# Side-chain changes in a minibinder against an XRE family regulator

The site on this target, an XRE family transcriptional regulator from Planctomycetota, poses a problem of mixed chemistry. A binder must cover a nonpolar patch of leucine, proline and phenylalanine while accommodating an aspartate on one side and an arginine on the other. The structures and binding effects described here are all computed, not measured.

Target sequence: MQRHKDRRDRQMTPKRKDPDLSTYQGRCGLRLRTLRERKGITVEELADKLGVSYGAVYRWERGDADPPLRFFPQLATLFGLKSPRLILSAD

Starting binder, 71 residues: SVAEIIAAFTREQRQIFEVLVEAYRQFRKGKGSPADRRQLERRMRQARAYFAQQGIEFDEEDVREIEELAQ

The two are predicted to dock like this:
């Protein structure tokens, strides 16, 4: 069942990898994506506003990496959240 | 007390403190995998490091108060 991560045809992106919702990290990734999409902000726009690569935002939204804490206040502002703590509320 | 410490917080400090409390709350739910728990511990450490850089340390009593807020 194991696939090499770097195999080209498995990594070609006709469809982005979905987050693993059985994990908290994956649920946080989905929440981040949902909050962004609710505001109509593209991954490219979010990356530009934060000064990070598109790939970083995609990794956050898949649950493969955490957004750095320094971005939480700005993320809350961009997403219209009363508090950046709500970024972590992935129940 | 934590109440006295947070009364003097700037807006940003309060926001980061709320992230710290939320990380404690999620950790207390206790249902996650070891990887999920490690992620939340990293967030706790990052938030505490943020405050330590500003000369704000939470001793053991303060941590217990933060854990109570995270209920």
């Amino acid at each position: 069942m194991q696939r090499h991560k770097d195999r080209r045809d498995r990594q070609m992106t006709p469809k982005r990898k979905d987050p693993d919702l059985s994990t908290y990290q994956g649920r946080c990734g989905l929440r981040l994506r949902t909050l962004r999409e609710r505001k109509g902000i593209t991954v490219e726009e979010l990356a530009d506003k934060l000064g990070v690569s598109y790939g970083a935002v995609y990794r956050w939204e898949r649950g493969d990496a955490d957004p750095p804490l320094r971005f939480f206040p700005q993320l809350a502002t961009l997403f219209g959240l009363k508090s950046p703590r709500l970024i972590l509320s992935a129940d | 007390s934590v109440a006295e410490i947070i009364a003097a917080f700037t807006r940003e400090q309060r926001q980061i403190f709320e992230v710290l409390v939320e990380a404690y709350r999620q950790f207390r739910k206790g249902k996650g995998s070891p990887a999920d728990r490690r992620q939340l511990e990293r967030r706790m450490r990052q938030a505490r490091a943020y405050f330590a850089q500003q000369g704000i340390e939470f001793d053991e009593e303060d941590v217990r108060e933060i854990e109570e807020l995270a209920q």

The binder meets the site with its second and third helices. Each candidate is compared with the parent, the best design up to that point.

## 1. Asp36Glu

It would seem that Asp36Glu leaves predicted affinity far lower. In helix 3, Asp36 rests against the target's Thr23 and Tyr24 and hydrogen bonds to the Tyr24 backbone. Glutamate keeps the charge but adds a carbon, perhaps overshooting that backbone, and the complex can no longer be modelled reliably.

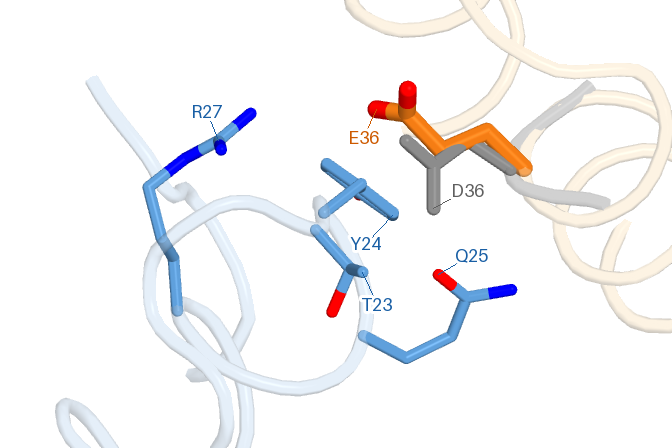
Asp36Glu beside target Thr23 and Tyr24, with the old side chain gray, the new one orange and target residues blue. Only one of the repeated predictions is pictured each time, with dashes for its possible hydrogen bonds; the text goes by what most predictions agree on, which may be fewer bonds.

## 2. Val19Asp

Swap in Val19Asp and the design ends up a much weaker binder in prediction. Val19, in helix 2, nestles among the target's Leu69, Phe72, Pro84 and Leu88. The candidate has no dependable placement, probably because burying a carboxylate there strips it of water without offering a partner.

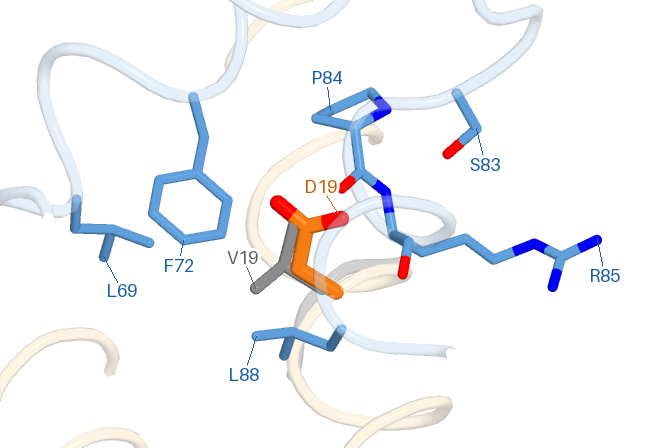
Val19Asp, laid onto the parent's pose, among target Leu69, Phe72, Pro84 and Leu88.

## 3. Ala35Glu

In silico, Ala35Glu should raise affinity. Neither side chain holds a steady target contact from this helix 3 position. Elsewhere, binder Gln46 gains a hydrogen bond to the target's Leu69 backbone, while Glu18 loses its bond to target Ser83 and Asp36 loses its Thr23 contact and Tyr24 backbone bond. This exchange does not clearly explain the gain. The candidate becomes the parent.

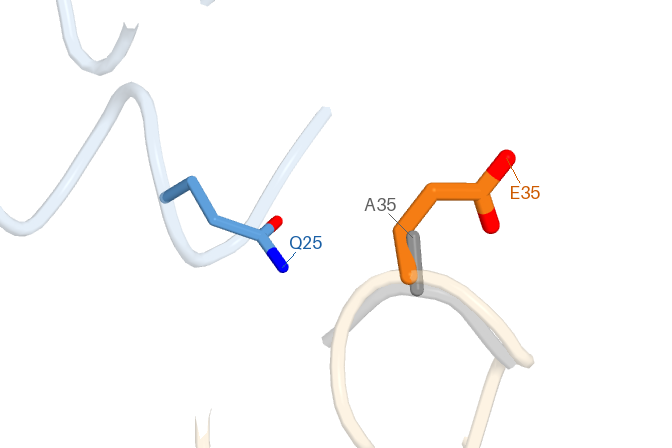
Ala35Glu near target Gln25.

## 4. Phe27Met and Gln39Arg

Introduce Phe27Met with Gln39Arg and the prediction is a steep decline in binding. Position 27 has no lasting target contact either way. Gln39, in helix 3, lies against the target's Tyr24, Gln25 and Asp66 and hydrogen bonds to Asp66. Arginine keeps only Gln25 and bonds instead to the target's Gly63 backbone, forming no salt bridge with Asp66. Other contacts shift too, and neither change can be blamed alone.

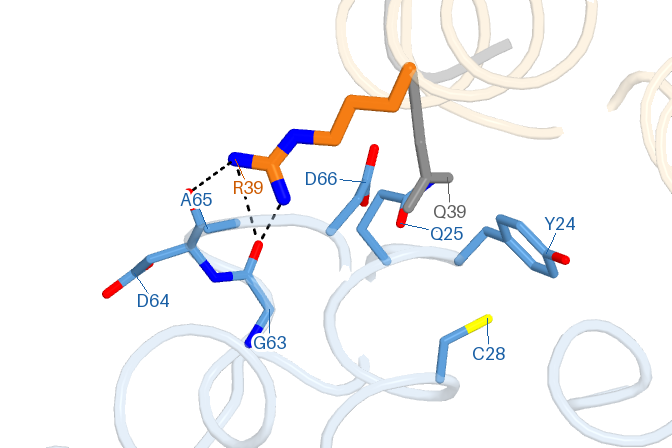
Gln39Arg with target Tyr24, Gln25, Gly63 and Asp66.

## 5. Gln26Arg

The Gln26Arg candidate is predicted to bind far less tightly than the parent. Gln26, in helix 2, touches the target's Tyr24, and arginine extends that reach to Leu88 and Ser89. Meanwhile binder Glu18 leaves target Arg85, and binder Arg43 leaves Leu88. The longer side chain may disturb its neighbours in this parent, though the contacts hardly account for so large a drop.

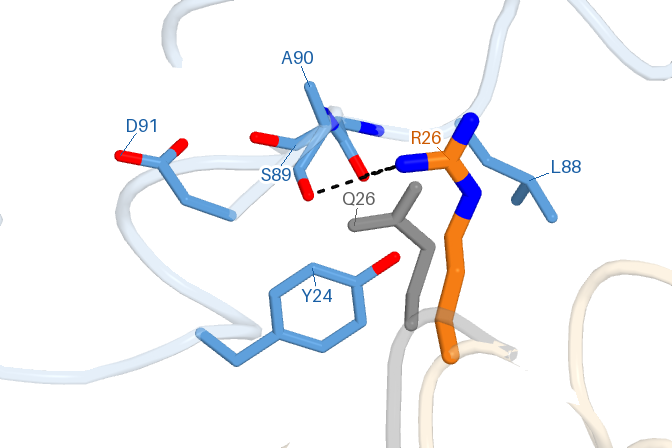
Gln26Arg with target Tyr24, Leu88 and Ser89.

## 6. Glu18Asn and Gln46Tyr

Carrying Glu18Asn and Gln46Tyr, the binder badly underperforms the parent in modelled binding. Glu18, in helix 2, lies along the target's Arg85, and Gln46, in helix 3, touches Leu69 and bonds to its backbone. One change removes a complementary charge and the other replaces an amide with a bulky ring. Either could explain why no clear binding arrangement emerges.

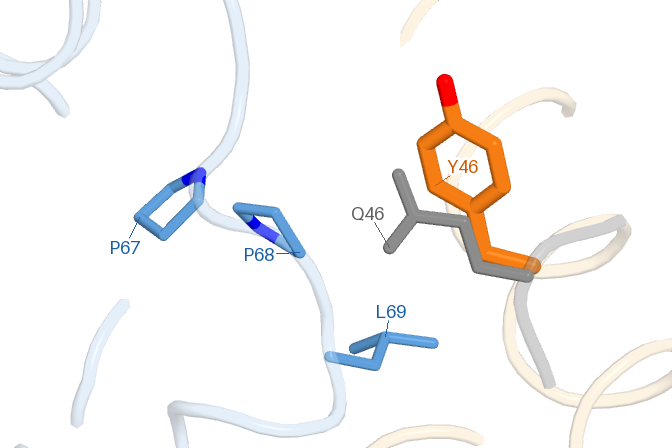
Gln46Tyr by target Pro67, Pro68 and Leu69.

## 7. Ile16Val

Ile16Val appears to leave computed affinity lower. Ile16, in helix 2, spans the target's Leu69 and Pro73, whereas valine, one carbon smaller, reaches only Pro73. Binder Glu18 also slips off target Arg85. Poorer coverage of the nonpolar patch is the likely cost.

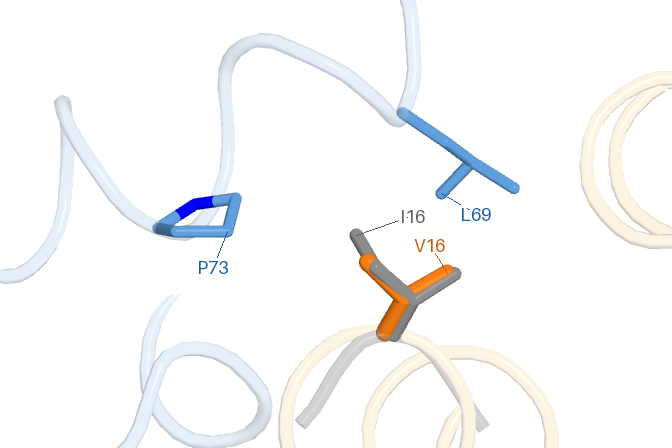
Ile16Val against target Leu69 and Pro73.

## 8. Val19Glu

With Val19Glu, the design ends up a far weaker predicted binder. In this parent, Val19 touches the target's Arg85 as well as its four nonpolar partners. Glutamate might in principle reach that arginine, but the model finds no convincing fit. As with aspartate, charge seems unwelcome in the patch.

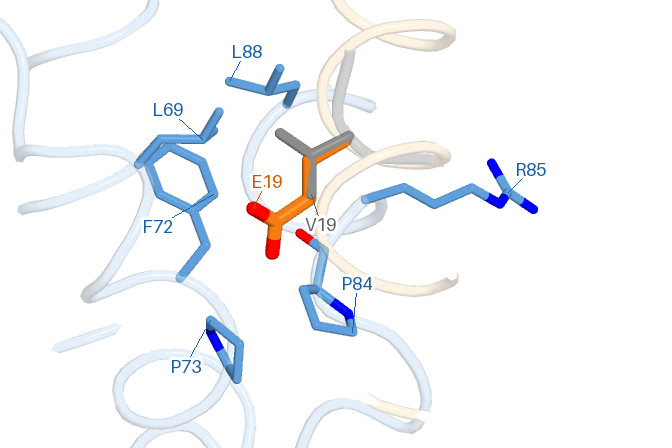
Val19Glu, laid onto the parent's pose, among target Leu69, Phe72, Pro84, Arg85 and Leu88.

## 9. Glu18Arg

By calculation, Glu18Arg should lower affinity sharply. The change puts a positive charge where glutamate lay against the target's Arg85, a residue that binder Arg25 already approaches. Repulsion plausibly explains why the binder's position becomes uncertain.

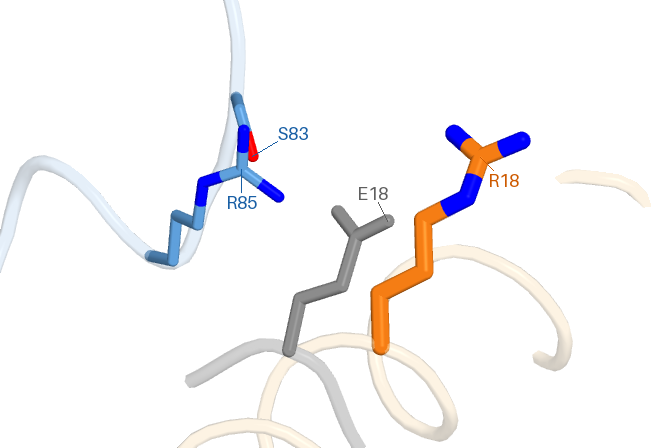
Glu18Arg near target Ser83 and Arg85.

## 10. Glu22Asn and Gln39Arg

Introduce Glu22Asn and Gln39Arg and a large decline in binding is expected. Glu22, in helix 2, forms a salt bridge with the target's Arg85 and a hydrogen bond to Ser89. Neutral asparagine cannot make that bridge, and arginine again displaces the amide that bonds to target Asp66. No trustworthy complex results, and the two effects cannot be separated.

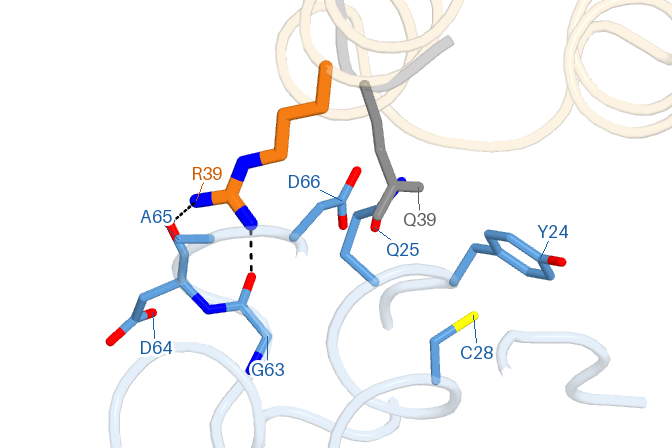
Gln39Arg with target Tyr24, Gln25 and Asp66.

## 11. Glu22Gly

The Glu22Gly candidate binds much less tightly than the parent in the prediction. Glycine has no side chain to engage the target's Arg85 or Ser89, and it tends to loosen helices. The binding mode becomes ill defined, which suggests that Glu22 is an anchor, although helix stability may contribute.

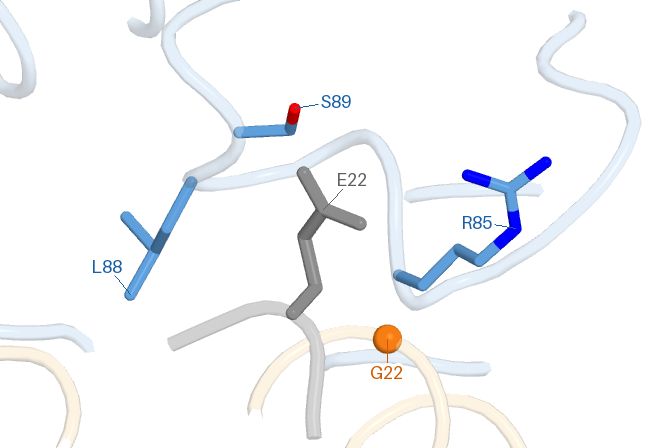
Glu22Gly opposite target Arg85, Leu88 and Ser89.

## 12. Glu35Ile

Carrying Glu35Ile, the binder falls far short of the parent in predicted binding. Glu35 has no steady target contact to lose, yet the candidate lacks a reliable docking position. Overall charge or isoleucine's branched shape in the helix may matter, but the contacts offer no answer.

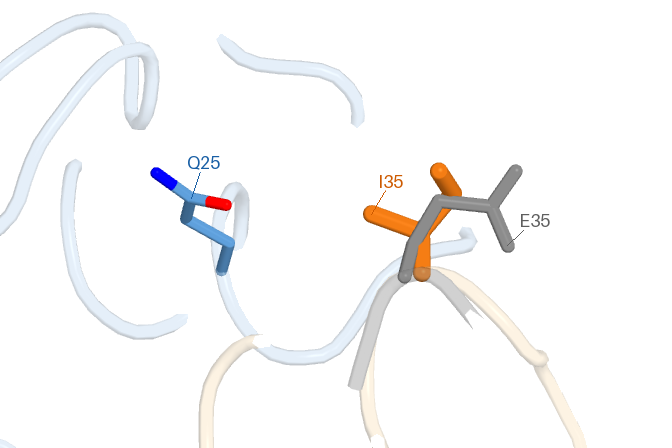
Glu35Ile near target Gln25.

## 13. Gln26Tyr and Arg43His

Together, Gln26Tyr and Arg43His seem to leave modelled affinity far lower. Gln26 touches the target's Tyr24, while Arg43, in helix 3, forms a salt bridge with Asp66 and touches Leu88. Histidine may be too short to replace those contacts, or tyrosine may crowd its surroundings. The modelled complex is too uncertain to tell.

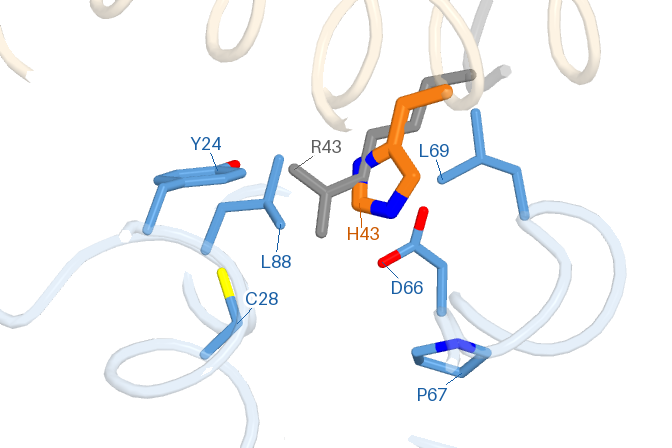
Arg43His with target Asp66, Pro67, Leu69 and Leu88.

## 14. Glu18Tyr and Glu22His

Swap in Glu18Tyr and Glu22His and a much weaker binder is predicted. Both carboxylates facing the target's Arg85 give way to largely neutral rings, and no well-defined complex remains. Lost charge complementarity is a reasonable explanation, though each change's share is unknown.

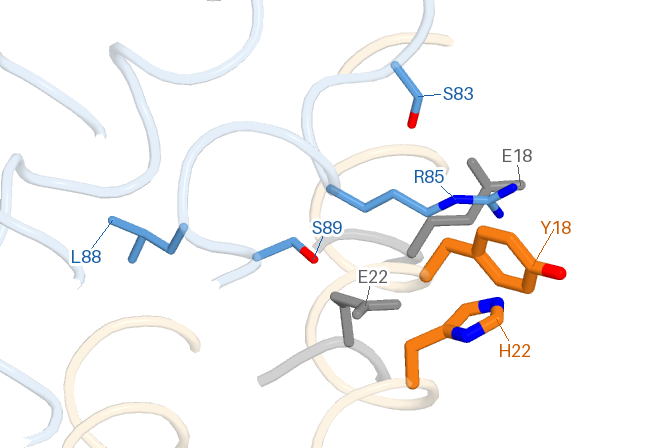
Glu18Tyr and Glu22His around target Ser83, Arg85 and Ser89.

## 15. Glu22Pro and Gln39Glu

In silico, Glu22Pro with Gln39Glu should reduce affinity greatly. Proline removes the salt bridge to the target's Arg85 and can kink helix 2. Glutamate at 39 sets a negative charge where an amide bonded to target Asp66. Either could leave the binder without a settled position, as seen here.

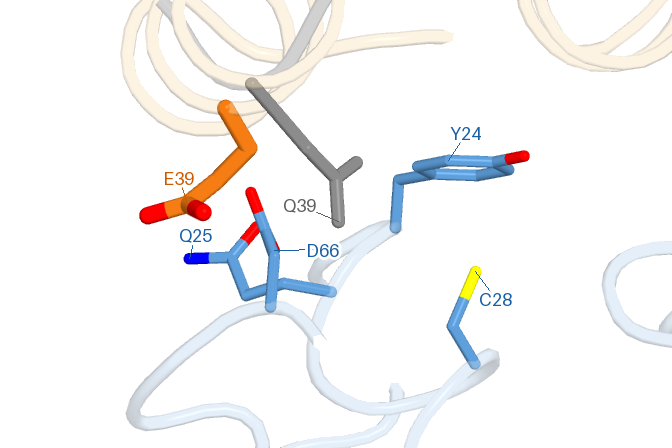
Gln39Glu with target Tyr24, Gln25 and Asp66.

## 16. Ile16Thr

Introduce Ile16Thr and computed binding declines steeply. Threonine is shaped like valine but brings a hydroxyl to the spot where isoleucine covers the target's Leu69 and Pro73. Unlike the valine candidate, this one cannot be placed with any assurance, suggesting that polarity adds to the cost of smaller size.

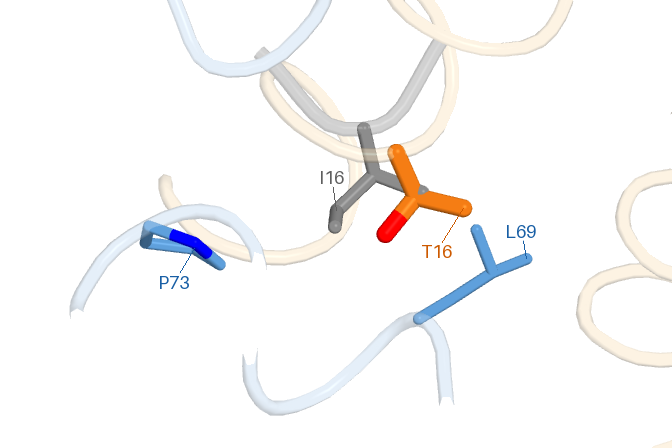
Ile16Thr against target Leu69 and Pro73.

## 17. Arg43Tyr and Gln54His

The candidate with Arg43Tyr and Gln54His is predicted to bind more tightly than the parent. Position 43 gives up its salt bridge to the target's Asp66 and its Leu88 contact. Tyrosine instead lies against Asp66, Leu69 and Phe72 and hydrogen bonds to the Pro67 backbone, so a ring with a polar tip appears to suit this edge of the patch. Position 54, also in helix 3, has no steady target contact before or after. Tyrosine is thus the likelier contributor, but it is not tested alone. Both changes pass into the new parent.

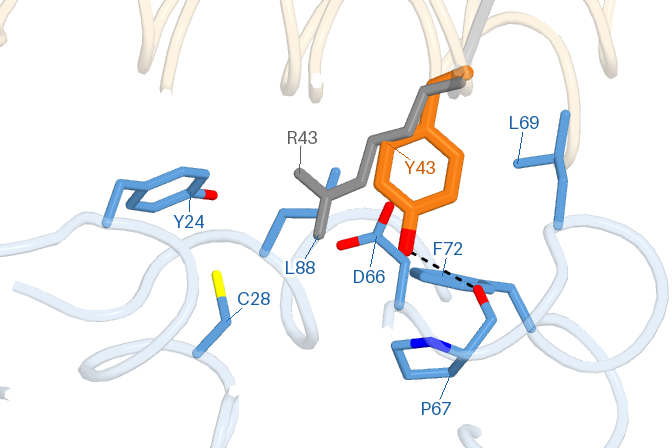
Arg43Tyr with target Asp66, Pro67, Leu69 and Phe72.

## 18. Ile16Val and Lys31Asp

Carrying Ile16Val and Lys31Asp, the binder underperforms the parent in predicted binding. This time valine keeps the target's Leu69 and loses Pro73, again covering only one of the pair. Position 31, in a loop, stays clear of lasting target contact. The result agrees with Ile16Val alone, though the charge reversal may also count.

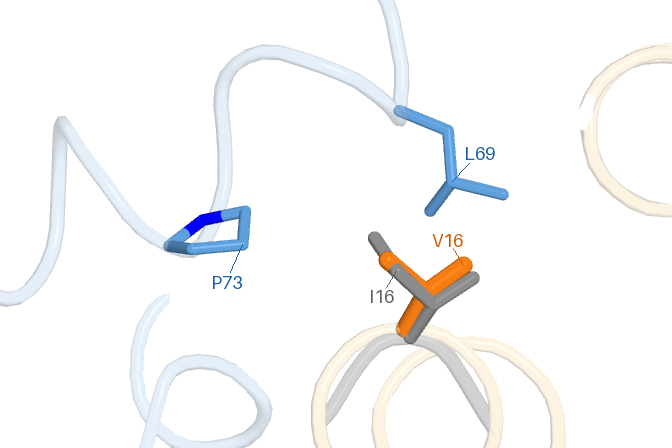
Ile16Val against target Leu69 and Pro73.

## 19. Gln26Arg and Val63Ile

It would seem that Gln26Arg with Val63Ile leaves predicted affinity about where it was. Arg26 trades the target's Tyr24 for Ser89, while position 63, in helix 4, makes no steady contact. Binder Glu22 loses its bonds to target Arg85 and Ser89. Possibly in compensation, binder Arg25 no longer sits near Arg85, Asp36 meets target Tyr24 and Tyr43 reaches Leu88. Arginine's milder effect here could reflect the different parent or Val63Ile. The parent is kept.

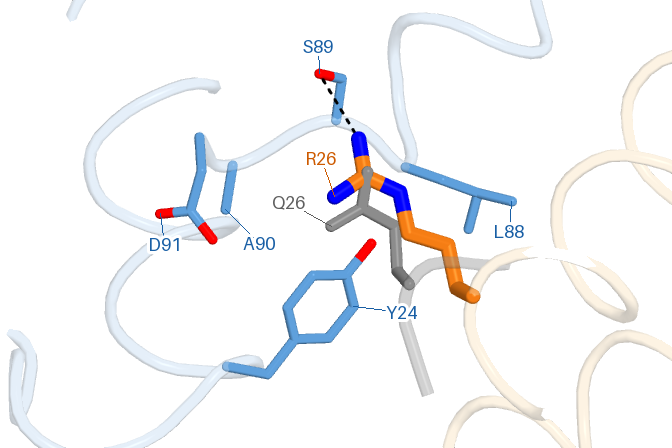
Gln26Arg with target Tyr24, Leu88 and Ser89.

## The resulting design

The best design is candidate 17, which carries Ala35Glu, Arg43Tyr and Gln54His. It is predicted to bind far better than the starting design, with a well-defined interface in which Glu35 now touches the target's Thr23.

Final sequence: SVAEIIAAFTREQRQIFEVLVEAYRQFRKGKGSPEDRRQLERYMRQARAYFAQHGIEFDEEDVREIEELAQ

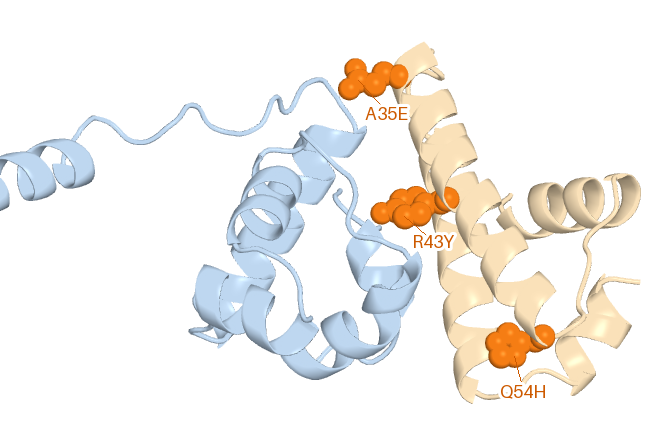
The final complex, with the target pale blue, the binder pale orange and the side chains that differ from the start as orange spheres.

## What this target wants

The predictions favor nonpolar side chains over the target's Leu69, Phe72, Pro73, Pro84 and Leu88: valine at binder position 19 and an isoleucine at 16, large enough to span Leu69 and Pro73. They also favor glutamates at 18 and 22, facing target Arg85.

On helix 3, the favored set is Gln39 and Arg42 engaging target Asp66, Tyr43 joining the patch to the Pro67 backbone, and Gln46 bonding to the Leu69 backbone. Support for these is less direct, since 39, 43 and 46 change only in pairs and 42 is never varied. Glutamate is preferred at 35, for unclear reasons, and aspartate over glutamate at 36.

The predictions argue against acids at 19, smaller or polar residues at 16, positive charge at 18, and replacing Glu22. Arginine at 26 brings no predicted benefit in either setting, even where it touches more of the target.